# Mutating a nanobody against CutA

The target is the divalent-cation tolerance protein CutA.

Target sequence: MTILLIRVTCPSRRVAEEIADAAVERRLSACANLEGPVTSTYRWKGVVEHAFEFVLWMKAPEAHWSGIEALVNEIHPYEVPAIVALPCAHVSAPYEAWVNENTDS

Starting nanobody, numbered sequentially rather than by an antibody scheme: QVQLQESGGGLVQPGGSLRLSCAASGFTFSEKDMYWVRQAPEKGLEWVSTIDYDDDYTYYKDSVKGRFTVSRDNAKNTLYLQMNSLKPEDAAQYYCATYQDEKVRTLYRGQGTQVTVSS

A model of the two together, with the target as the first chain:
Amino acid sequence: MTILLIRVTCPSRRVAEEIADAAVERRLSACANLEGPVTSTYRWKGVVEHAFEFVLWMKAPEAHWSGIEALVNEIHPYEVPAIVALPCAHVSAPYEAWVNENTDS
Amino acid sequence: QVQLQESGGGLVQPGGSLRLSCAASGFTFSEKDMYWVRQAPEKGLEWVSTIDYDDDYTYYKDSVKGRFTVSRDNAKNTLYLQMNSLKPEDAAQYYCATYQDEKVRTLYRGQGTQVTVSS
Repeated sequence: MTILLIRVTCPSRRVAEEIADAAVERRLSACANLEGPVTSTYRWKGVVEHAFEFVLWMKAPEAHWSGIEALVNEIHPYEVPAIVALPCAHVSAPYEAWVNENTDS
Repeated sequence: QVQLQESGGGLVQPGGSLRLSCAASGFTFSEKDMYWVRQAPEKGLEWVSTIDYDDDYTYYKDSVKGRFTVSRDNAKNTLYLQMNSLKPEDAAQYYCATYQDEKVRTLYRGQGTQVTVSS
């Protein structure tokens, strides 16, 4: 079973926390870490913009990807939220068991 | 619409203190996260500090943690930055800023106030 490390870039601490809280409460993600702010450079509607954003990291089984994507789109205010995932090549056995236990519903 | 007016800058010796103020109007100040950013000579715009509108959360660039304190007074629609133990690398034009709409990530800032640390 593959554990994903999911990264979402958020416009504010509150958006990141709202997503994190809902993901853990719904047992979609085992935990979430908030980092930031970071400086972002991006093009939006033809204009290069700069913003200060927050990074949310979540750990979840791959099977929960669709649920997490849907949750982020439900809460995240952006038209196109940055939601990306990395497969974890290795996860320590006790931690993997913990993740599965806290996402098994 | 959004208007932000910074004040309180000036010339100070290294180790000194300044308190910046930002008067806000044209939006509901108590419902907006507020930011301090700065632009130093030979550098681009640099984030300094953020205060969420529920003032339990403040954030600082690592190089100013422990020296700078952001605060807000919603009754006066005013944002503050207390700057202690100022260093030459803190010299910059300081701006307060906010996003008008989180879906439209346009940063609004005032005219700025100059902080000069003596040499």

Nothing here is measured: every structure and every effect on binding is a model's prediction.

## Variant 1: Y57W

The starting nanobody is the current lead, and the model cannot place it reliably, so its contacts are unknown. If Y57W, in CDR2, were adopted, would it be worth keeping?

Result: Not especially; predicted binding barely changes. W57 lies against target R13, but the larger ring brings no evident advantage.

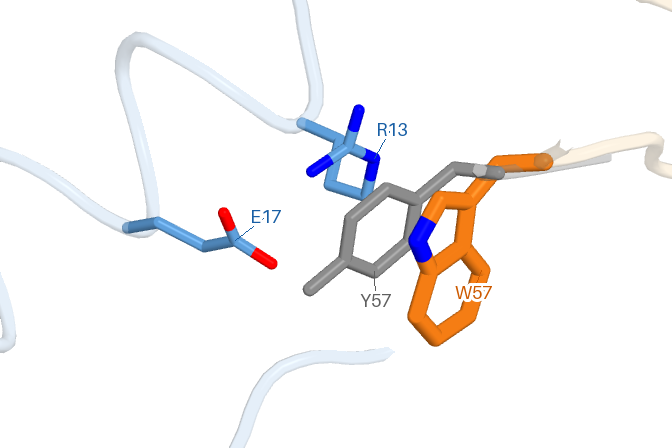
Y57W beside target R13 and E17, with the old side chain gray, the new one orange and target residues blue. Throughout, dashed lines are the polar contacts of just the one model drawn; the text goes by what most predictions agree on, which may be fewer bonds.

## Variant 2: E31D

This mutation shortens an acidic CDR1 side chain with no known partner. What verdict would you give E31D?

Result: Neutral; predicted binding is flat. D31 makes no consistent contact with the target, which may explain the indifference.

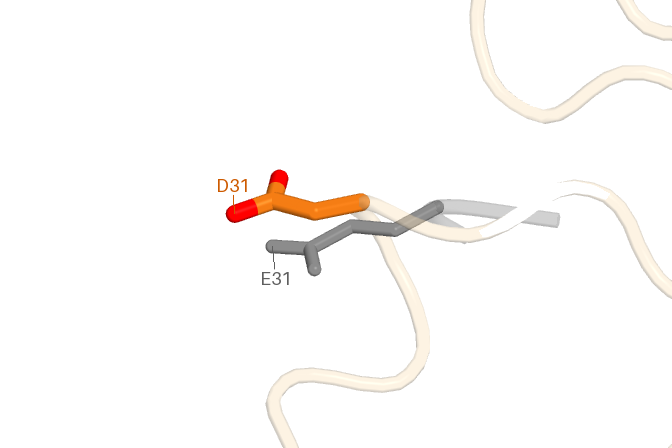
E31D, with no target residue near enough to draw.

## Variant 3: E102Y+R105L

Two charged CDR3 residues, their contacts unknown, become aromatic and aliphatic respectively. Is E102Y+R105L worth synthesizing for tighter binding?

Result: Probably not; modelled binding looks unchanged. Y102 meets target P11 and P77, while L105 meets target A51, E53 and Y78. These plausible contacts do not explain the lack of gain, and the starting sequence stays.

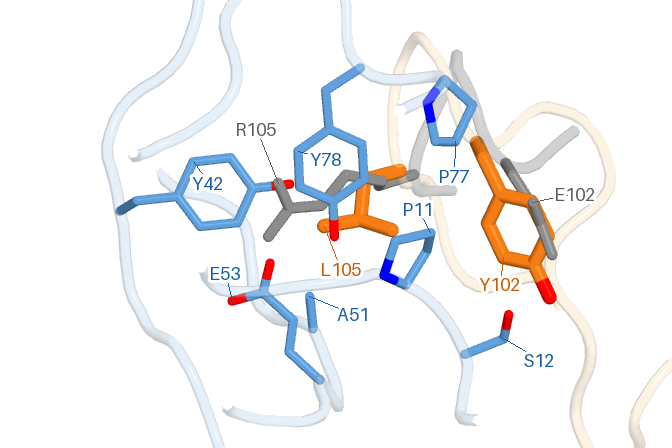
E102Y+R105L among target P11, A51, E53, P77 and Y78.

## Variant 4: Y57S+Y99F

Binder Y57 loses its ring, and Y99 in CDR3 loses its hydroxyl. Neither has known contacts. Would Y57S+Y99F be worth keeping?

Result: No, predicted binding declines. The variant cannot be placed reliably either, so no contact explains the loss, and either mutation could be responsible.

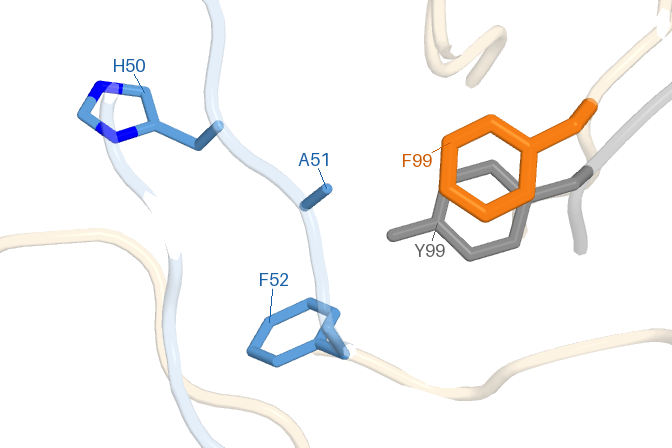
Y99F near target H50, A51 and F52.

## Variant 5: Y53V+Y57F

Two CDR2 tyrosines with unknown partners become less polar, and only position 57 keeps a ring. What is your verdict on Y53V+Y57F?

Result: Neutral; computed binding stays about level. The nanobody's position remains uncertain, and neither mutation is kept.

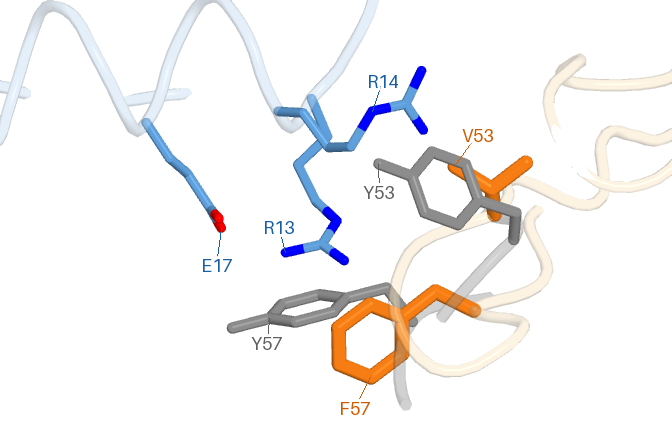
Y53V+Y57F near target R13, R14 and E17.

## Variant 6: D33K+Y99N

Still on the unplaced starting nanobody, D33 in CDR1 reverses its charge and Y99 becomes a small amide. Is D33K+Y99N worth making?

Result: No, it is predicted to bind worse. Without a dependable complex, the cause stays open.

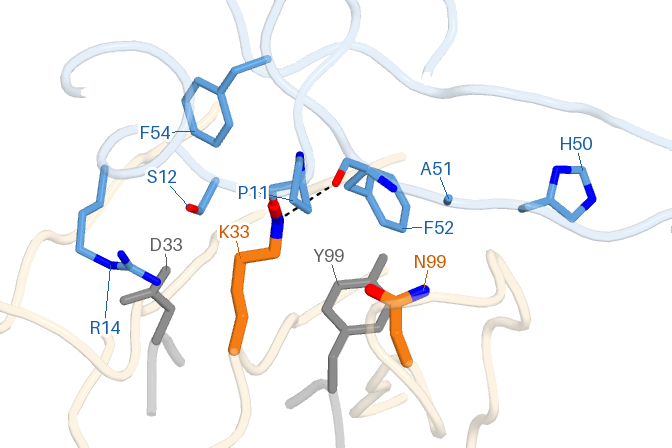
D33K+Y99N with target P11, R14, A51, F52 and F54.

## Variant 7: T50V+K103S

T50 in CDR2 trades its hydroxyl for a methyl, and K103 in CDR3 becomes small and neutral. Their original contacts are unknown. Would T50V+K103S be worth adopting?

Result: Yes, predicted binding improves, and this becomes the current lead. The nanobody now has a defined position, with V50 grazing target P37 and S103 resting against target P77. Valine may suit the nonpolar surroundings better than threonine, but this pair does not isolate its effect.

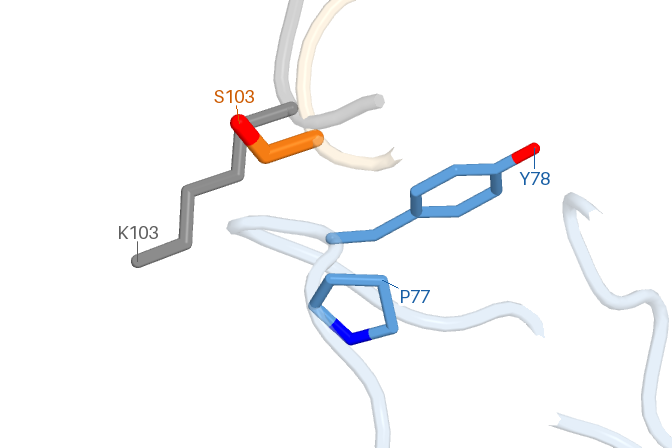
K103S beside target P77 and Y78.

## Variant 8: E102Y

In the current lead, E102 lies against target P11 and P77, hydrogen-bonds to target S12 and forms a salt bridge with target R14. What verdict would you give E102Y?

Result: Favourable; predicted binding goes up, and the mutation is kept. Y102 gives up those polar bonds, retains the proline contacts and reaches target Y78. In the binder's framework, L45 and W47 gain backbone hydrogen bonds with target H50, and W47 also bonds to target T39. Some contacts disappear, including the salt bridge from binder D54 to target R13.

A ring plausibly suits the prolines, though the gain could also come from the changes elsewhere. Context seems to matter, since E102Y+R105L brings no gain on the starting sequence.

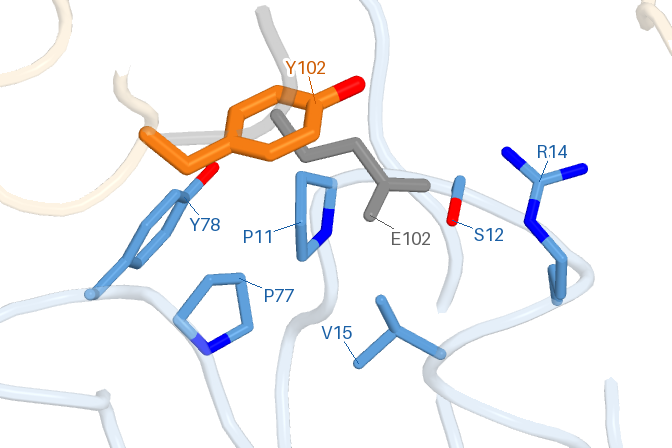
E102Y among target P11, S12, R14, P77 and Y78.

## Variant 9: D52W+Y57E

In CDR2, D52 only brushes target R13, while Y57 rests against it. Is D52W+Y57E worth synthesizing?

Result: No, it is expected to bind worse. W52 hydrogen-bonds to the backbone of target P11 and contacts target S12, P37, F52 and F54. E57 forms a salt bridge with target R13. However, the nanobody shifts and loses its framework hydrogen bonds to target H50 and T39. Accommodating the bulky tryptophan may cost more than the new contacts return.

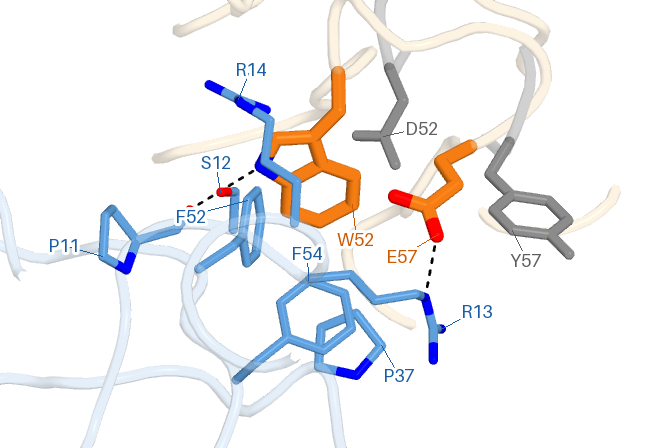
D52W+Y57E with target P11, R13, P37, F52 and F54.

## Variant 10: V50T+Y102E

Binder V50 now sits against target F52, and Y102 against target P11, P77 and Y78. Both return to their original polar residues. Would V50T+Y102E be worth keeping?

Result: No, predicted binding declines sharply, and the complex is no longer well defined. Only K103S separates this variant from the start, so serine alone appears insufficient to settle the nanobody. That points to a role for V50 in variant 7.

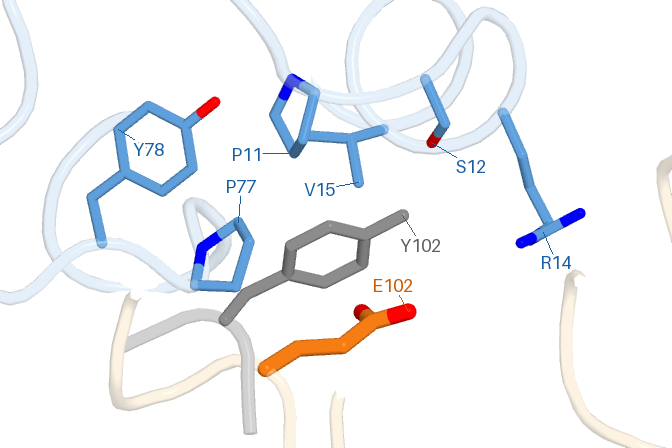
Y102E near target P11, S12, R14, P77 and Y78.

## Variant 11: Y35W+S103K

Y35 in CDR1 contacts target F52, while the backbone of binder S103 hydrogen-bonds to the backbone of target P77 and E79. How would you judge Y35W+S103K?

Result: Favourable; modelled binding goes up, and both mutations enter the current lead. W35 spans target P37, F52 and F54, whereas K103 only skims target W44, P77 and E79. Binder V37 and L45 close onto target F52, and binder D54 regains its salt bridge with target R13, although the framework bonds to target H50 and T39 go.

The broader indole probably covers this hydrophobic patch better, though its effect is not isolated. The lost hydrogen bonds are evidently dispensable.

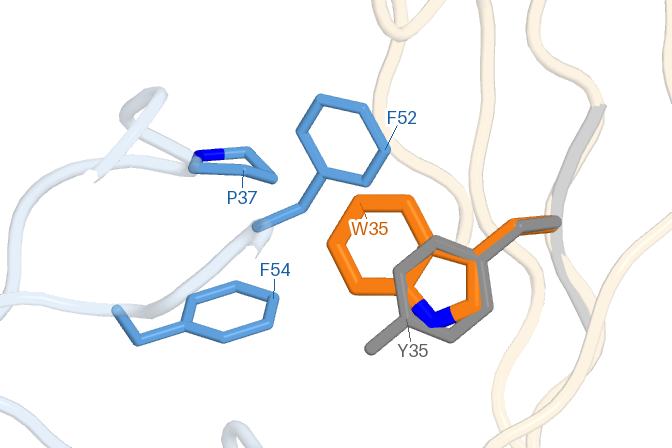
Y35W against target P37, F52 and F54, with the old binder laid onto the new pose.

## Variant 12: Y59L+R105I

Y59 in CDR2 touches target R13, P37 and F54. Binder R105 lies along target Y42 and Y78 and hydrogen-bonds to the backbone of target V80. Is Y59L+R105I worth making?

Result: Probably not; predicted binding looks unchanged, so the current lead stays. L59 keeps target P37 and F54 but loses R13. I105 keeps both target tyrosines and makes a backbone hydrogen bond to Y42. Elsewhere, binder D54 loses its salt bridge. Gains and losses may cancel.

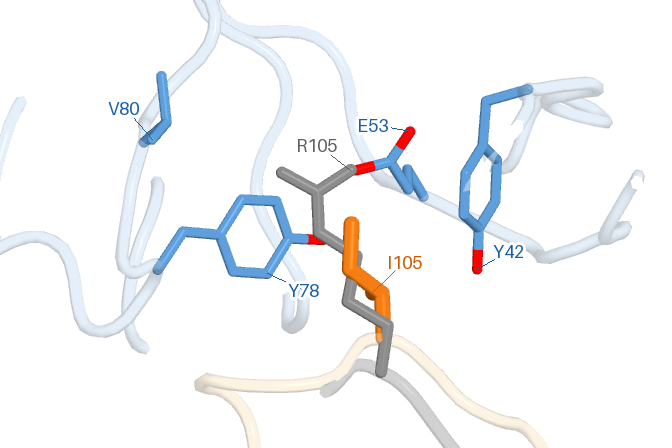
R105I among target Y42, E53, Y78 and V80.

## Variant 13: Y53M+R105L

Binder Y53 rests against target R14, and R105 still engages target Y42, Y78 and V80. If Y53M+R105L were adopted, would it be worth keeping?

Result: Yes, predicted binding improves, and both are carried forward. M53 preserves the contact with target R14, while L105 settles against target A51, E53 and Y78. Binder D55 loses a salt bridge with target R13.

Leucine may fit the nonpolar parts of this site better than arginine does, but methionine could contribute too. Given the flat outcome of variant 3, any benefit from leucine seems to depend on the surrounding sequence.

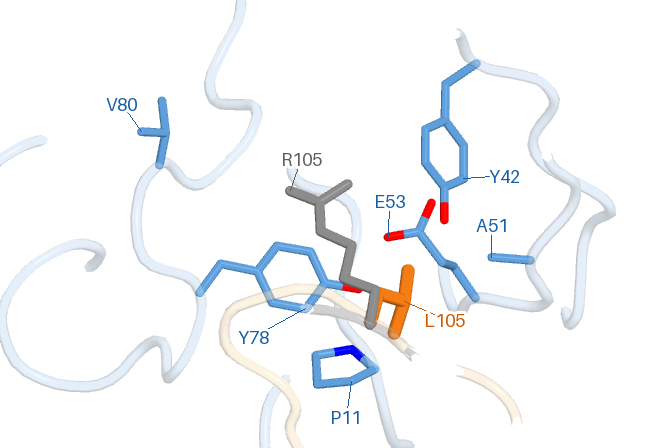
R105L among target Y42, A51, E53, Y78 and V80.

## Variant 14: W35K

Binder W35 covers target P37, F52 and F54. Lysine replaces its rings with a flexible, charged chain. What verdict would you give W35K?

Result: Unfavourable; predicted binding falls steeply. K35 makes only glancing contact with target P11 and F52. The nanobody shifts, pulling its V37 and L45 off target F52 and its W47 off target P37. The framework hydrogen bonds return without rescuing it. This single mutation shows that position 35 matters, probably because a charged chain cannot replace broad hydrophobic coverage.

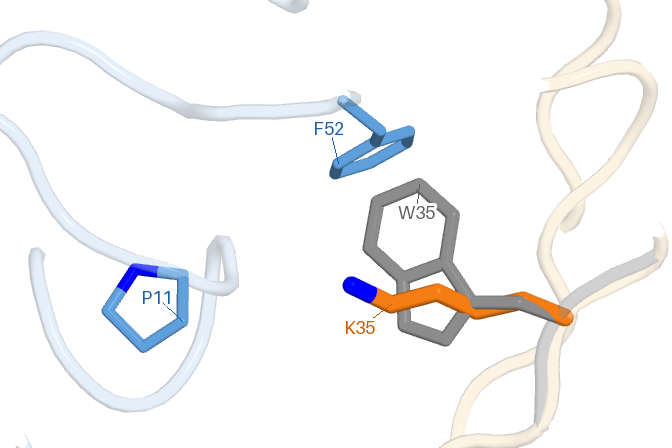
W35K near target P11 and F52, with the old binder laid onto the new pose.

## Variant 15: W35I+V104L

Binder W35, over the same patch, becomes smaller but stays hydrophobic. V104 in CDR3, lightly touching target Y42 and W44, grows. Is W35I+V104L worth synthesizing?

Result: No, it is predicted to bind far worse. I35 reaches only target F52, and L104 finds no lasting partner. Binder D52 loses its salt bridge with target R14, and L105 loses target A51 and E53. Position 35 seems to need breadth as well as hydrophobicity, though V104L may share the blame.

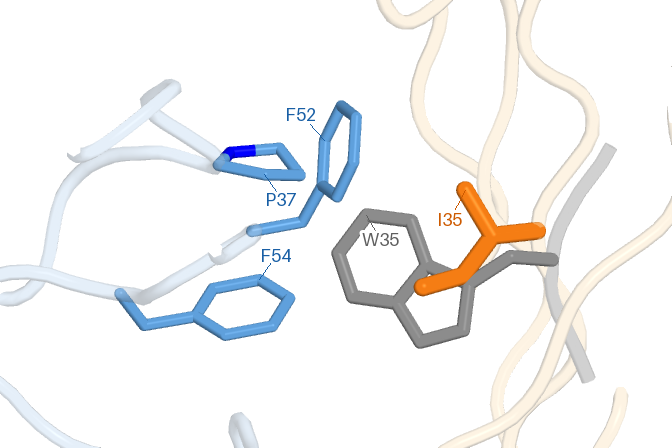
W35I beside target P37, F52 and F54.

## Variant 16: V50T+L105R

Binder V50 just reaches target P37 and F54, while L105 contacts target A51, E53 and Y78. Would restoring both starting residues with V50T+L105R be worthwhile?

Result: No, computed binding declines greatly. T50 makes the same faint contacts as valine, and R105 returns to target Y42, Y78 and V80. A hydroxyl beside the hydrophobic patch may be costly even with unchanged contacts, and losing leucine's fit may add to that. Their shares cannot be separated.

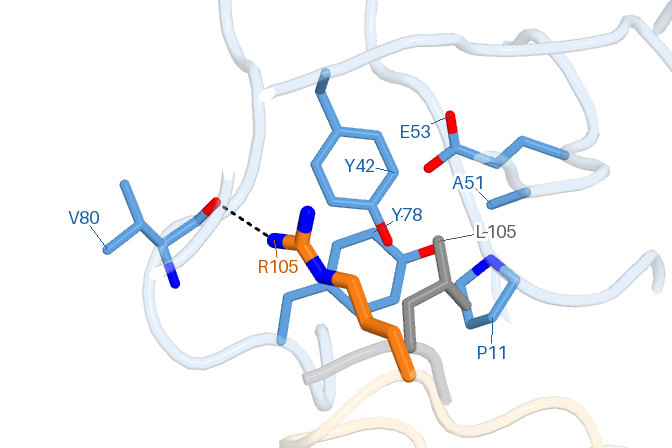
L105R among target Y42, A51, E53, Y78 and V80.

## Variant 17: Y59W+Y102T

Binder Y59 contacts target R13, P37 and F54, and Y102 contacts target P11 and P77. What is your verdict on Y59W+Y102T?

Result: Neutral; predicted binding is flat, and neither mutation is kept. W59 holds target P37 and F54, while T102 holds only target P77. A ring at 102 may be unnecessary in this background, or the larger ring at 59 may offset its loss.

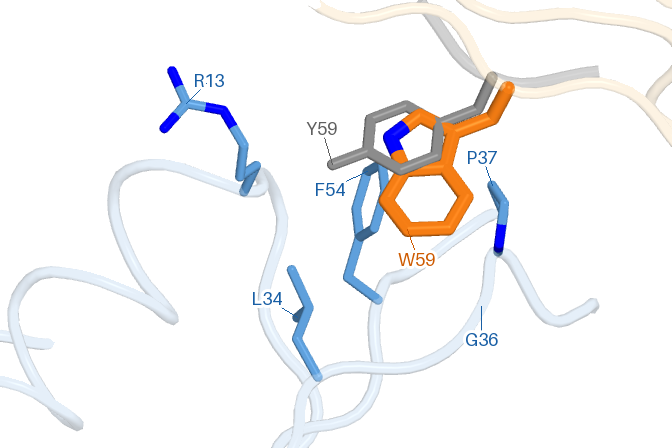
Y59W near target R13, L34, G36, P37 and F54.

## Variant 18: D33W+V50I

Binder D33 forms a salt bridge with target R14, and V50 sits at the fringe of target P37 and F54. Both side chains grow. Is D33W+V50I worth making?

Result: No, it is expected to bind far worse, and the model can no longer place it reliably. Losing the salt bridge or crowding the interface could be responsible, but there are no contacts to decide between them.

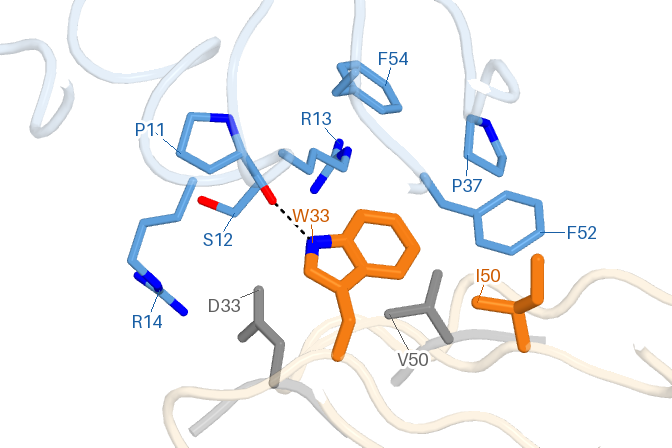
D33W+V50I with target R13, R14, P37, F52 and F54.

## The final design and what CutA asks of a binder

The best design is variant 13, which carries Y35W+T50V+Y53M+E102Y+R105L relative to the start. Its predicted binding is far better than the starting nanobody's, and its interface is modelled with moderate confidence.

Final sequence: QVQLQESGGGLVQPGGSLRLSCAASGFTFSEKDMWWVRQAPEKGLEWVSVIDMDDDYTYYKDSVKGRFTVSRDNAKNTLYLQMNSLKPEDAAQYYCATYQDYKVLTLYRGQGTQVTVSS

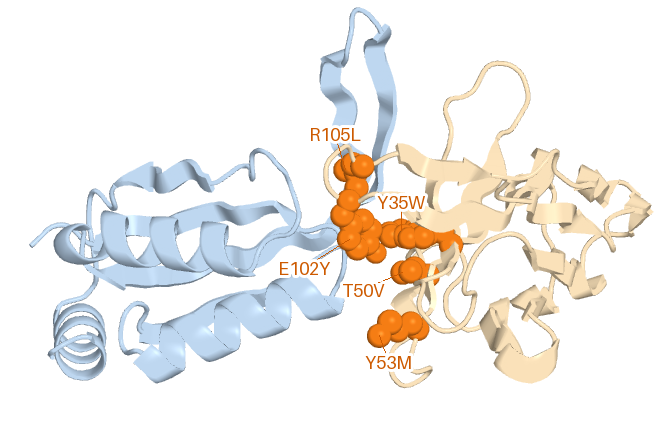
The whole final complex, with the target pale blue, the binder pale orange and side chains that differ from the start as orange spheres.

Above all, the predictions favour broad hydrophobic coverage of target P37, F52 and F54. Tryptophan at binder position 35 supplies it, supported by Y59, L107 and framework V37, L45 and W47. Valine is favoured nearby at position 50, although it is only ever changed alongside another residue.

Target R13 and R14 call for acidic partners and side chains to lie against: binder D33 and D52 supply salt bridges, and M53 and Y57 supply packing. In CDR3, the predictions favour leucine at 105 against target A51, E53 and Y78, and an uncharged residue such as tyrosine at 102 beside target P77. Binder Y99 adds a hydrogen bond to the backbone of target F52.

The predictions argue against lysine or a smaller aliphatic residue at binder position 35, threonine at 50, and tryptophan in place of D33 or D52. Of these, only the lysine is tested alone. Additional contacts and hydrogen bonds do not by themselves ensure better predicted binding, so keeping the hydrophobic patch covered comes first.